Our target was a bacterial PemK-like family protein. Its binding site spanned strands, loops and a short helical stretch, with nonpolar side chains lying among arginines.

The target sequence: MMSEPYPTFSLVRVPFPFTDRTTMKRRPALVVSAPHFQSNSGHLVLAMVTSATKSSWPLDWSIQELEGTGLPKPCMVRLKLFSLDERLILNGLGALAKSDRIGVAECLRQLLPLQ

The starting design, a 76-residue minibinder: SDEERRRALREFYRFLRREYGPYAAFLLELLLSGEPRERRNFLRKLREIARRMEDPEEARRFRRRMRRLFPEWSDE

The predicted pose of the binder on its target:
Amino acid sequence: MMSEPYPTFSLVRVPFPFTDRTTMKRRPALVVSAPHFQSNSGHLVLAMVTSATKSSWPLDWSIQELEGTGLPKPCMVRLKLFSLDERLILNGLGALAKSDRIGVAECLRQLLPLQ
Amino acid sequence: SDEERRRALREFYRFLRREYGPYAAFLLELLLSGEPRERRNFLRKLREIARRMEDPEEARRFRRRMRRLFPEWSDE
Repeated sequence: MMSEPYPTFSLVRVPFPFTDRTTMKRRPALVVSAPHFQSNSGHLVLAMVTSATKSSWPLDWSIQELEGTGLPKPCMVRLKLFSLDERLILNGLGALAKSDRIGVAECLRQLLPLQ
Repeated sequence: SDEERRRALREFYRFLRREYGPYAAFLLELLLSGEPRERRNFLRKLREIARRMEDPEEARRFRRRMRRLFPEWSDE
């Protein structure tokens, strides 16, 4: 891992943003923002990581290689993107393997058709 | 005293709400009863915030509040 900002495609543990103030839970998430965005803004853009096997979201990516990720079981990346203050990152977990980075990058390209 | 601690907690919670919005309750619980590593890590982040406070009186009140609430707090 780099010293202070998290590299793109790092896995981190965060408080889950969908629960009320009384039911927030710790969840894994995938960093999809560039390190310089974190350095300059103090925020990251993250994708959800979920162990749910049934998908109701387009562009889910099933993680193929768990070694190095810090995930305890098979998960998928869900492109339900959110931003988070870096001060709320609880800890690093690991990073995606190269093949999974390529897969997620393609999913992101389809989500965000950049010219 | 118990009353002084409750007042300190209320003021700290208001600070957390201003700084972290909907995460404030989670962060308060983390600091009061979370794992030691998580608590130390977040306390370190709060020390950085205190160092950056522009108003010296606000910084002193904040540090005094933190000392009252958290035995492991250091102004450093």

Nothing here was measured at the bench; the structures and all effects on binding were computed.

At the outset, the binder's second helix laid Y23, F26 and L27 across a nonpolar patch formed by target P15, M24, L84, L88 and L90. Its first and third helices both met target R87, and the third also reached target R26. Each mutant was made from, and compared with, the best design so far, which I'll call the baseline.

## Mutant 1

We began with A25S, F26Y and I49T, and predicted binding was weaker. Binder A25 had no steady partner, F26 lay against target P15, M24, R26 and L90, and binder I49 leaned on target R87. The new hydroxyls may have been costly to bury, but the mutant could not be placed reliably, so its contacts were unknown.

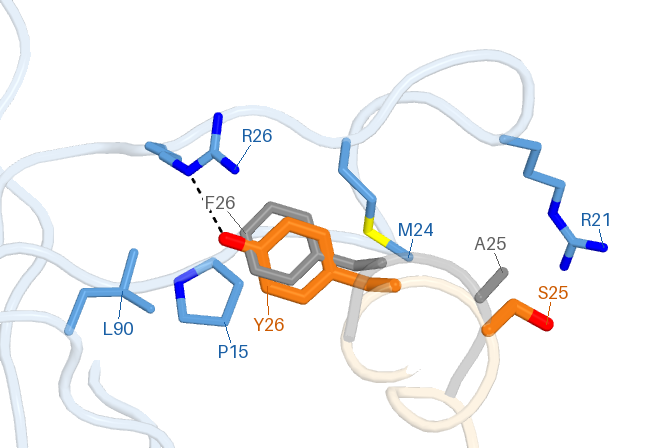
F26Y and A25S near target P15, M24, R26 and L90, with old side chains gray, new ones orange and target residues blue. Here and below, any dashes link polar atoms that lie close in one sampled model; only those that persist from model to model count as bonds in the text.

## Mutant 2

E19Y with Y20V was predicted to destabilize the complex. On the binder's first helix, E19 had formed a salt bridge with target R87, while Y20 rested against target R87 and L88. The mutations removed that charge and shortened its neighbor, plausibly loosening this edge. No trustworthy binding position emerged.

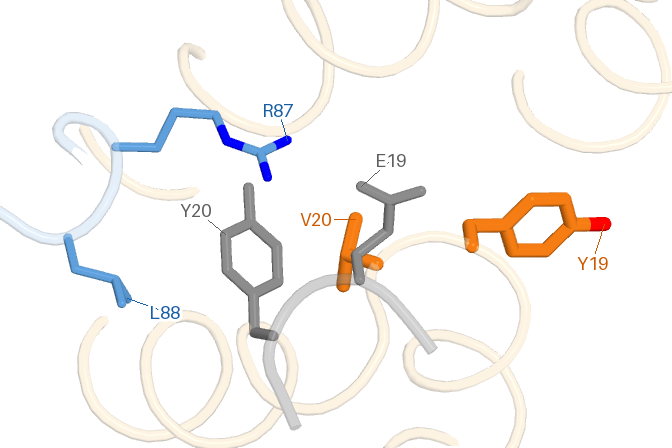
E19Y and Y20V, overlaid on the earlier pose, beside target R87 and L88.

## Mutant 3

With E19F, A25L and K45A, predicted affinity was lower. Binder E19 and K45 had both engaged target R87, through charge and packing respectively, whereas A25 had no regular contact. Phenylalanine offered no charge and alanine little reach, which might explain the result, although the new arrangement was uncertain.

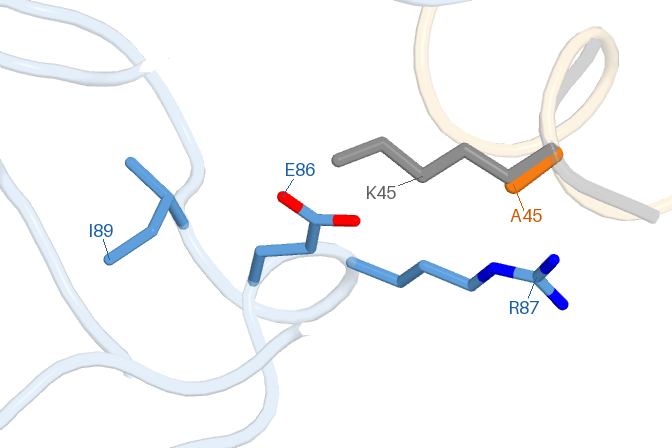
K45A beside target E86, R87 and I89.

## Mutant 4

Next came Y23L and A25D, and the modelled interface deteriorated. Binder Y23 had nestled among target P15, M24, L84 and L88. Leucine kept the nonpolar character but lacked the broad ring, and aspartate added a charge nearby. Either could have left the binder without a clear seat.

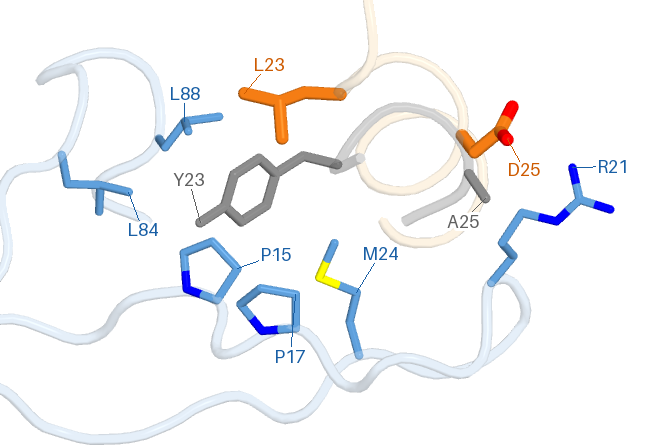
Y23L and A25D near target P15, M24, L84 and L88.

## Mutant 5

Y23V, L30D and K45Y gave weaker predicted binding. Valine probably covered less of the patch under binder Y23. Binder L30, which had grazed target R26 and L90, became charged, and a rigid ring replaced the flexible lysine against target R87. With the docking unresolved, these effects could not be separated.

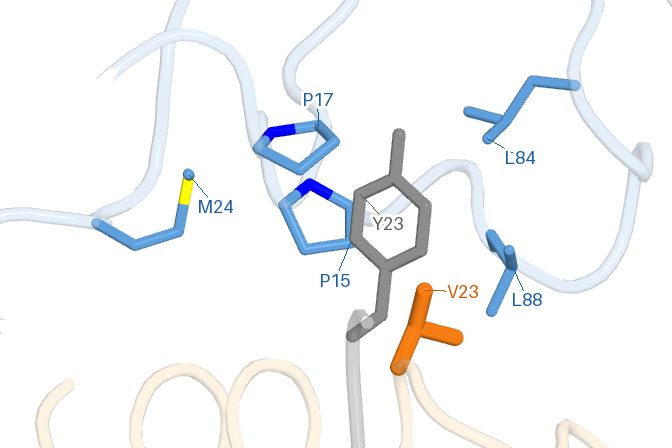
Y23V among target P15, M24, L84 and L88.

## Mutant 6

For F26G and E38I, predicted affinity was lower. Both original binder residues had pressed against target R26, and E38 had also formed a salt bridge to it. The mutant's position was doubtful, perhaps because ring and charge vanished together; glycine can also loosen a helix.

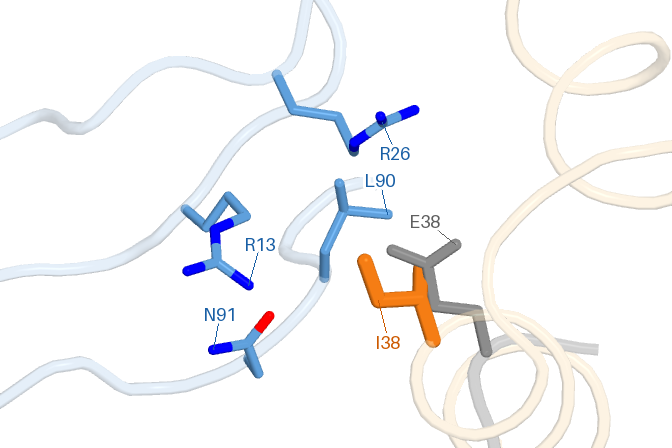
E38I beside target R13, R26 and L90.

## Mutant 7

Y23M and F42R were predicted to destabilize the complex. Flexible methionine replaced the ring on the target's nonpolar patch. Binder F42, on the third helix, had only brushed target R87, but an arginine there might have repelled it. The model offered no dependable geometry to check this.

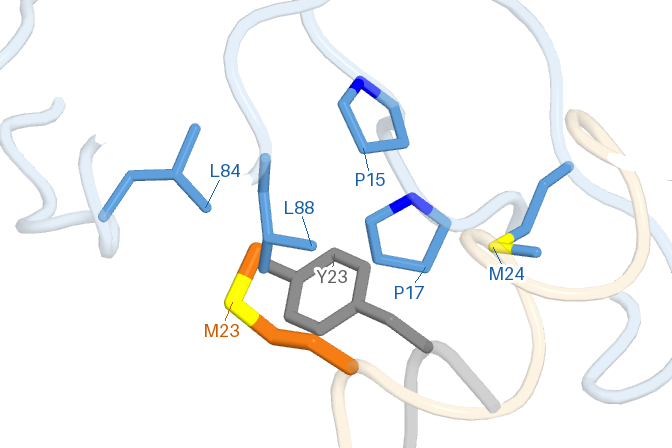
Y23M among target P15, M24, L84 and L88.

## Mutant 8

When A25E, E38A and I49F were combined, the modelled interface deteriorated. Alanine could not keep binder E38's salt bridge to target R26, and phenylalanine may have crowded target R87, where binder I49 had fitted. Position 25 had no steady contact to lose, and the new contacts were indeterminate.

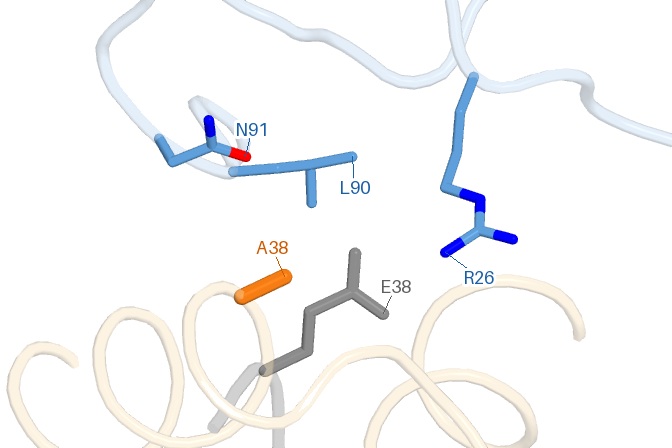
E38A beside target R26, L90 and N91.

## Mutant 9

Y20E together with P22I made predicted binding weaker. Binder P22, in the loop before the second helix, had skimmed target R21 and M24. You might expect glutamate at position 20 to suit target R87, but it probably replaced tyrosine poorly against nonpolar target L88. The binder found no convincing placement, and the starting design remained the baseline.

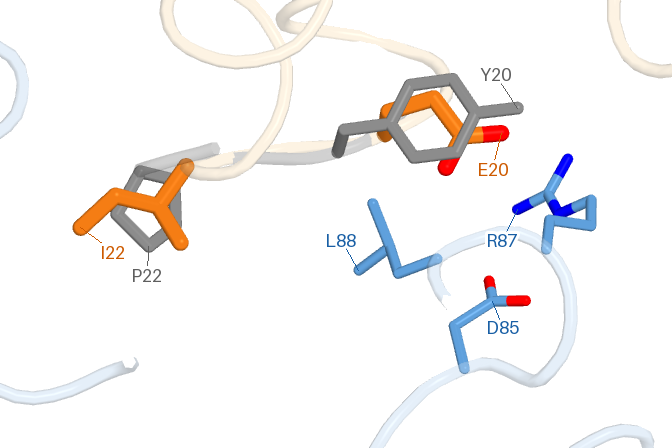
Y20E and P22I, overlaid on the earlier pose, with target D85, R87 and L88.

## Mutant 10

With Y20F and E29A, predicted binding was much stronger, and both mutations entered the baseline. Binder F20 kept tyrosine's contacts with target R87 and L88, while position 29 had no steady partner before or after. Elsewhere, binder K45 gained a hydrogen bond to the backbone of target I89. A ring without a hydroxyl may have been easier to bury, and alanine may have steadied the second helix, but neither mutation was tested alone.

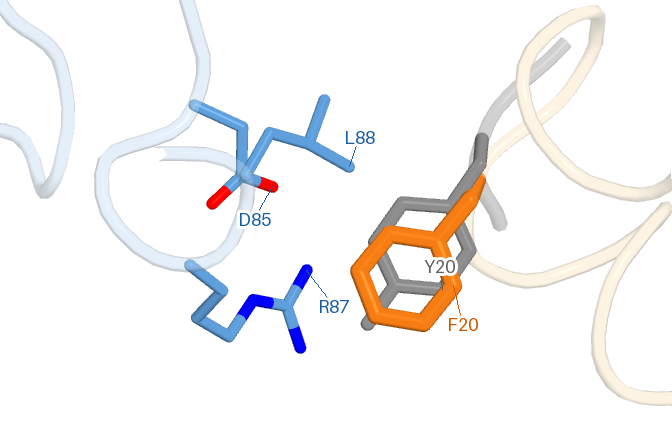
Y20F beside target D85, R87 and L88.

## Mutant 11

F20D, L27Y and R51M yielded far lower predicted affinity. Binder F20 and L27 had both covered target L88, while R51 made no lasting contact. A short acid and a bulkier ring probably suited that leucine poorly, though the bound arrangement was too uncertain to say.

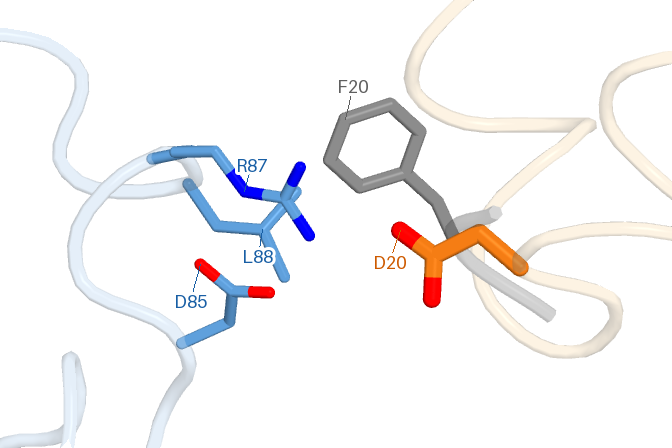
F20D, overlaid on the earlier pose, beside target D85, R87 and L88.

## Mutant 12

After F26I, L27W and R52F, the modelled interface deteriorated sharply. Binder F26 and L27 had sat side by side on the nonpolar patch, and R52 had merely grazed target M2. All the replacements were hydrophobic, so the lack of a reliable fit suggested that shape mattered too.

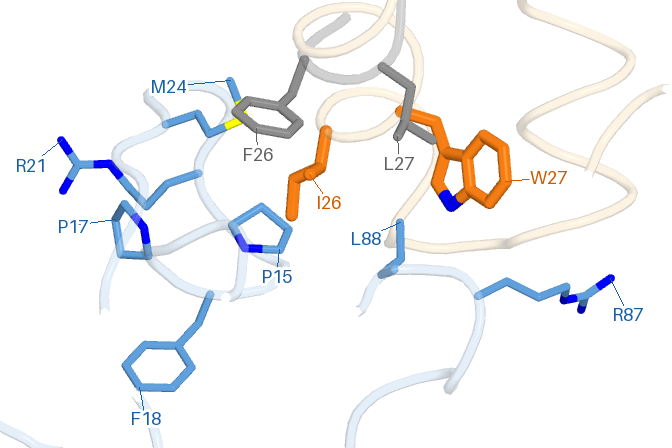
F26I and L27W near target P15, M24, R87 and L88.

## Mutant 13

Y23S and N41W were predicted to destabilize the complex greatly. Small, polar serine was unlikely to span target P15, M24, L84 and L88 as tyrosine had. Tryptophan added bulk where binder N41 had lightly touched target L90. Where this mutant would sit remained unclear.

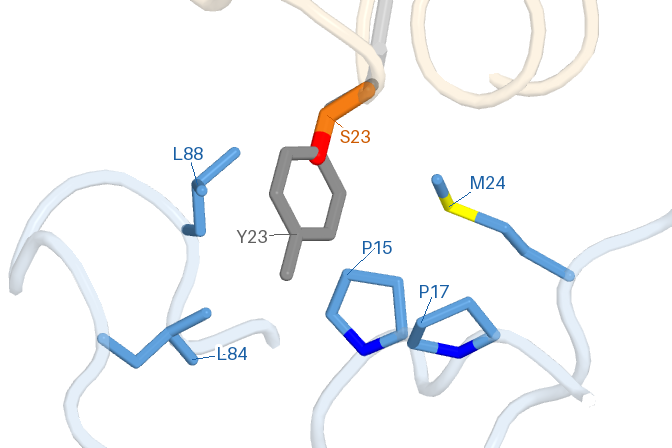
Y23S, overlaid on the earlier pose, among target P15, M24, L84 and L88.

## Mutant 14

Then came D2S, A25G and E48R, and predicted affinity was higher, so all three were carried forward. Binder E48 had scarcely reached target M2, but the longer arginine lay against it. Binder E19 also gained packing against target R87. Binder positions 2 and 25 had no steady contacts in either form. The added packing was a plausible cause, though no single mutation could take the credit.

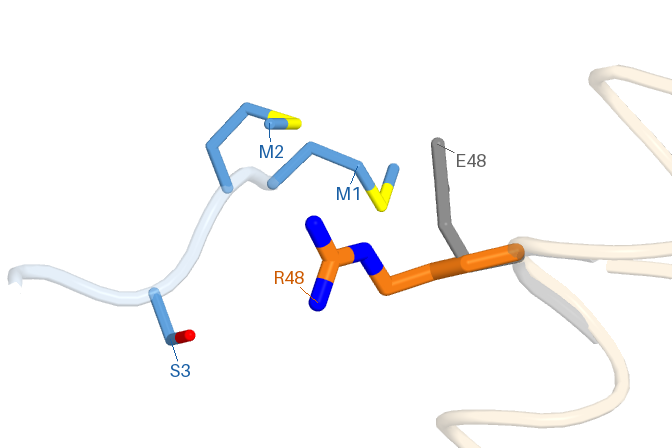
E48R beside target M1, M2 and S3.

## Mutant 15

Y23D and K45F left predicted binding far weaker. Binder K45 had lain along target R87 and donated hydrogen bonds to the backbone of target R87 and I89, which a phenylalanine side chain cannot do. Aspartate, meanwhile, put a charge where binder Y23 had met the nonpolar patch. Both probably hurt, but the complex was poorly defined.

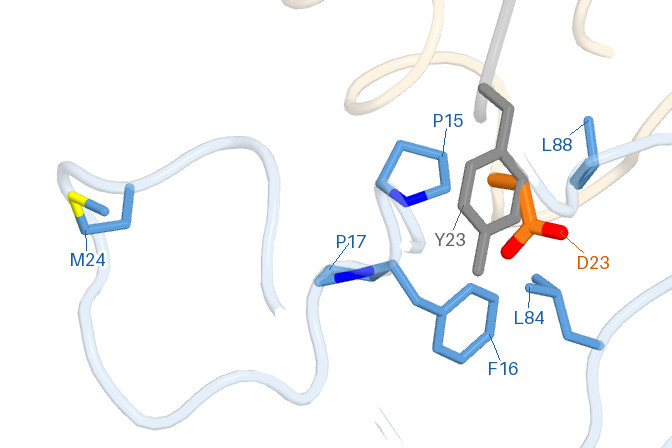
Y23D among target P15, M24, L84 and L88.

## Mutant 16

With P22K and I49T, the modelled interface improved, and this became the baseline. Binder K22 settled against target M24, which proline had only brushed, and T49 exchanged isoleucine's packing for a hydrogen bond to target R87. These gains apparently outweighed the packing lost between binder E38 and target R26, and between binder R48 and target M2. Recall that I49T also appeared in mutant 1: a group's outcome need not reflect each member.

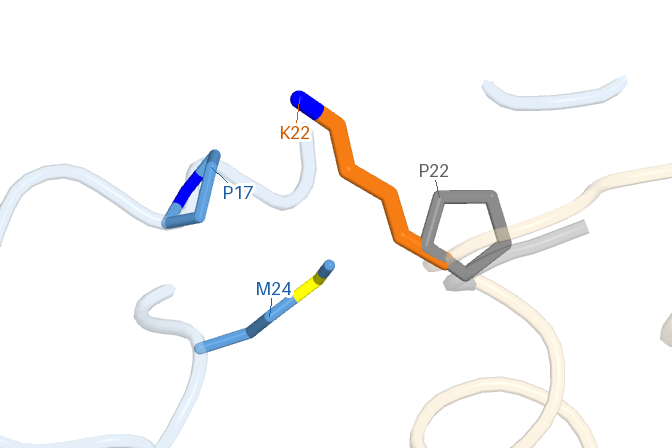
P22K beside target P17 and M24.

## Mutant 17

R48N and R52D left predicted binding essentially unchanged, and the baseline stayed. Binder R48 had hydrogen-bonded to target S3, while R52 sat near the like charge of target R87. Neither replacement held a steady contact, so losing a bond may have offset relieving a repulsion.

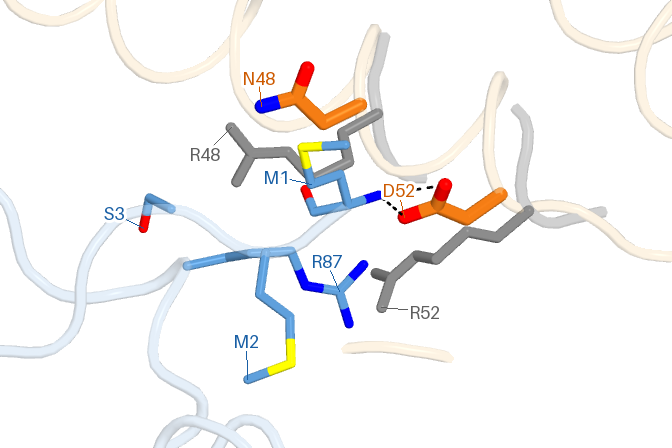
R48N and R52D near target M1, M2, S3 and R87.

## What the predictions favored

The best design was mutant 16, carrying D2S, Y20F, P22K, A25G, E29A, E48R and I49T. Its predicted binding was far stronger than the starting design's, and its interface was modelled with confidence.

Its sequence: SSEERRRALREFYRFLRREFGKYAGFLLALLLSGEPRERRNFLRKLRRTARRMEDPEEARRFRRRMRRLFPEWSDE

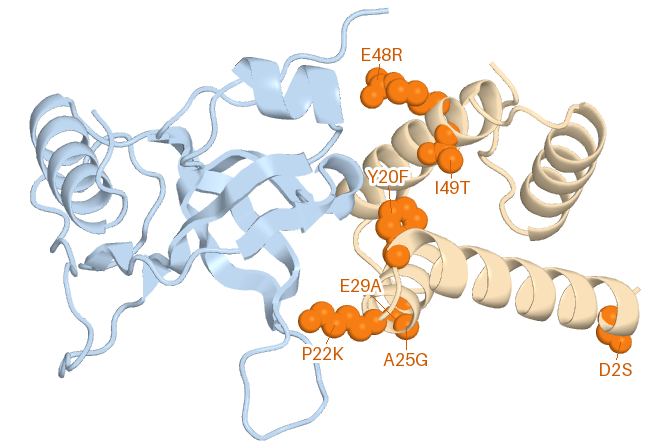
The final complex, with the target pale blue, the binder pale orange and side chains that differ from the start as orange spheres.

So what did this target want? Mutations always came in groups, so the lessons for single positions were inferences. The predictions favored a nonpolar center on the binder: phenylalanine at 20 and leucine at 27 against target L88, with aromatic rings at 23 and 26 over target P15 and M24.

Around that center, they favored binder acids facing target arginines, E19 for R87 and E38 for R13 and R26, and a lysine at 45 to reach the target backbone. A long side chain at binder position 22 and a small hydrogen-bonding one at 49 also suited the site, whereas binder R48 and R52 could be replaced together with little predicted effect. The combinations to avoid were those that removed the central rings, put acids or extra bulk against the nonpolar patch, or stripped away the charged partners at its rim.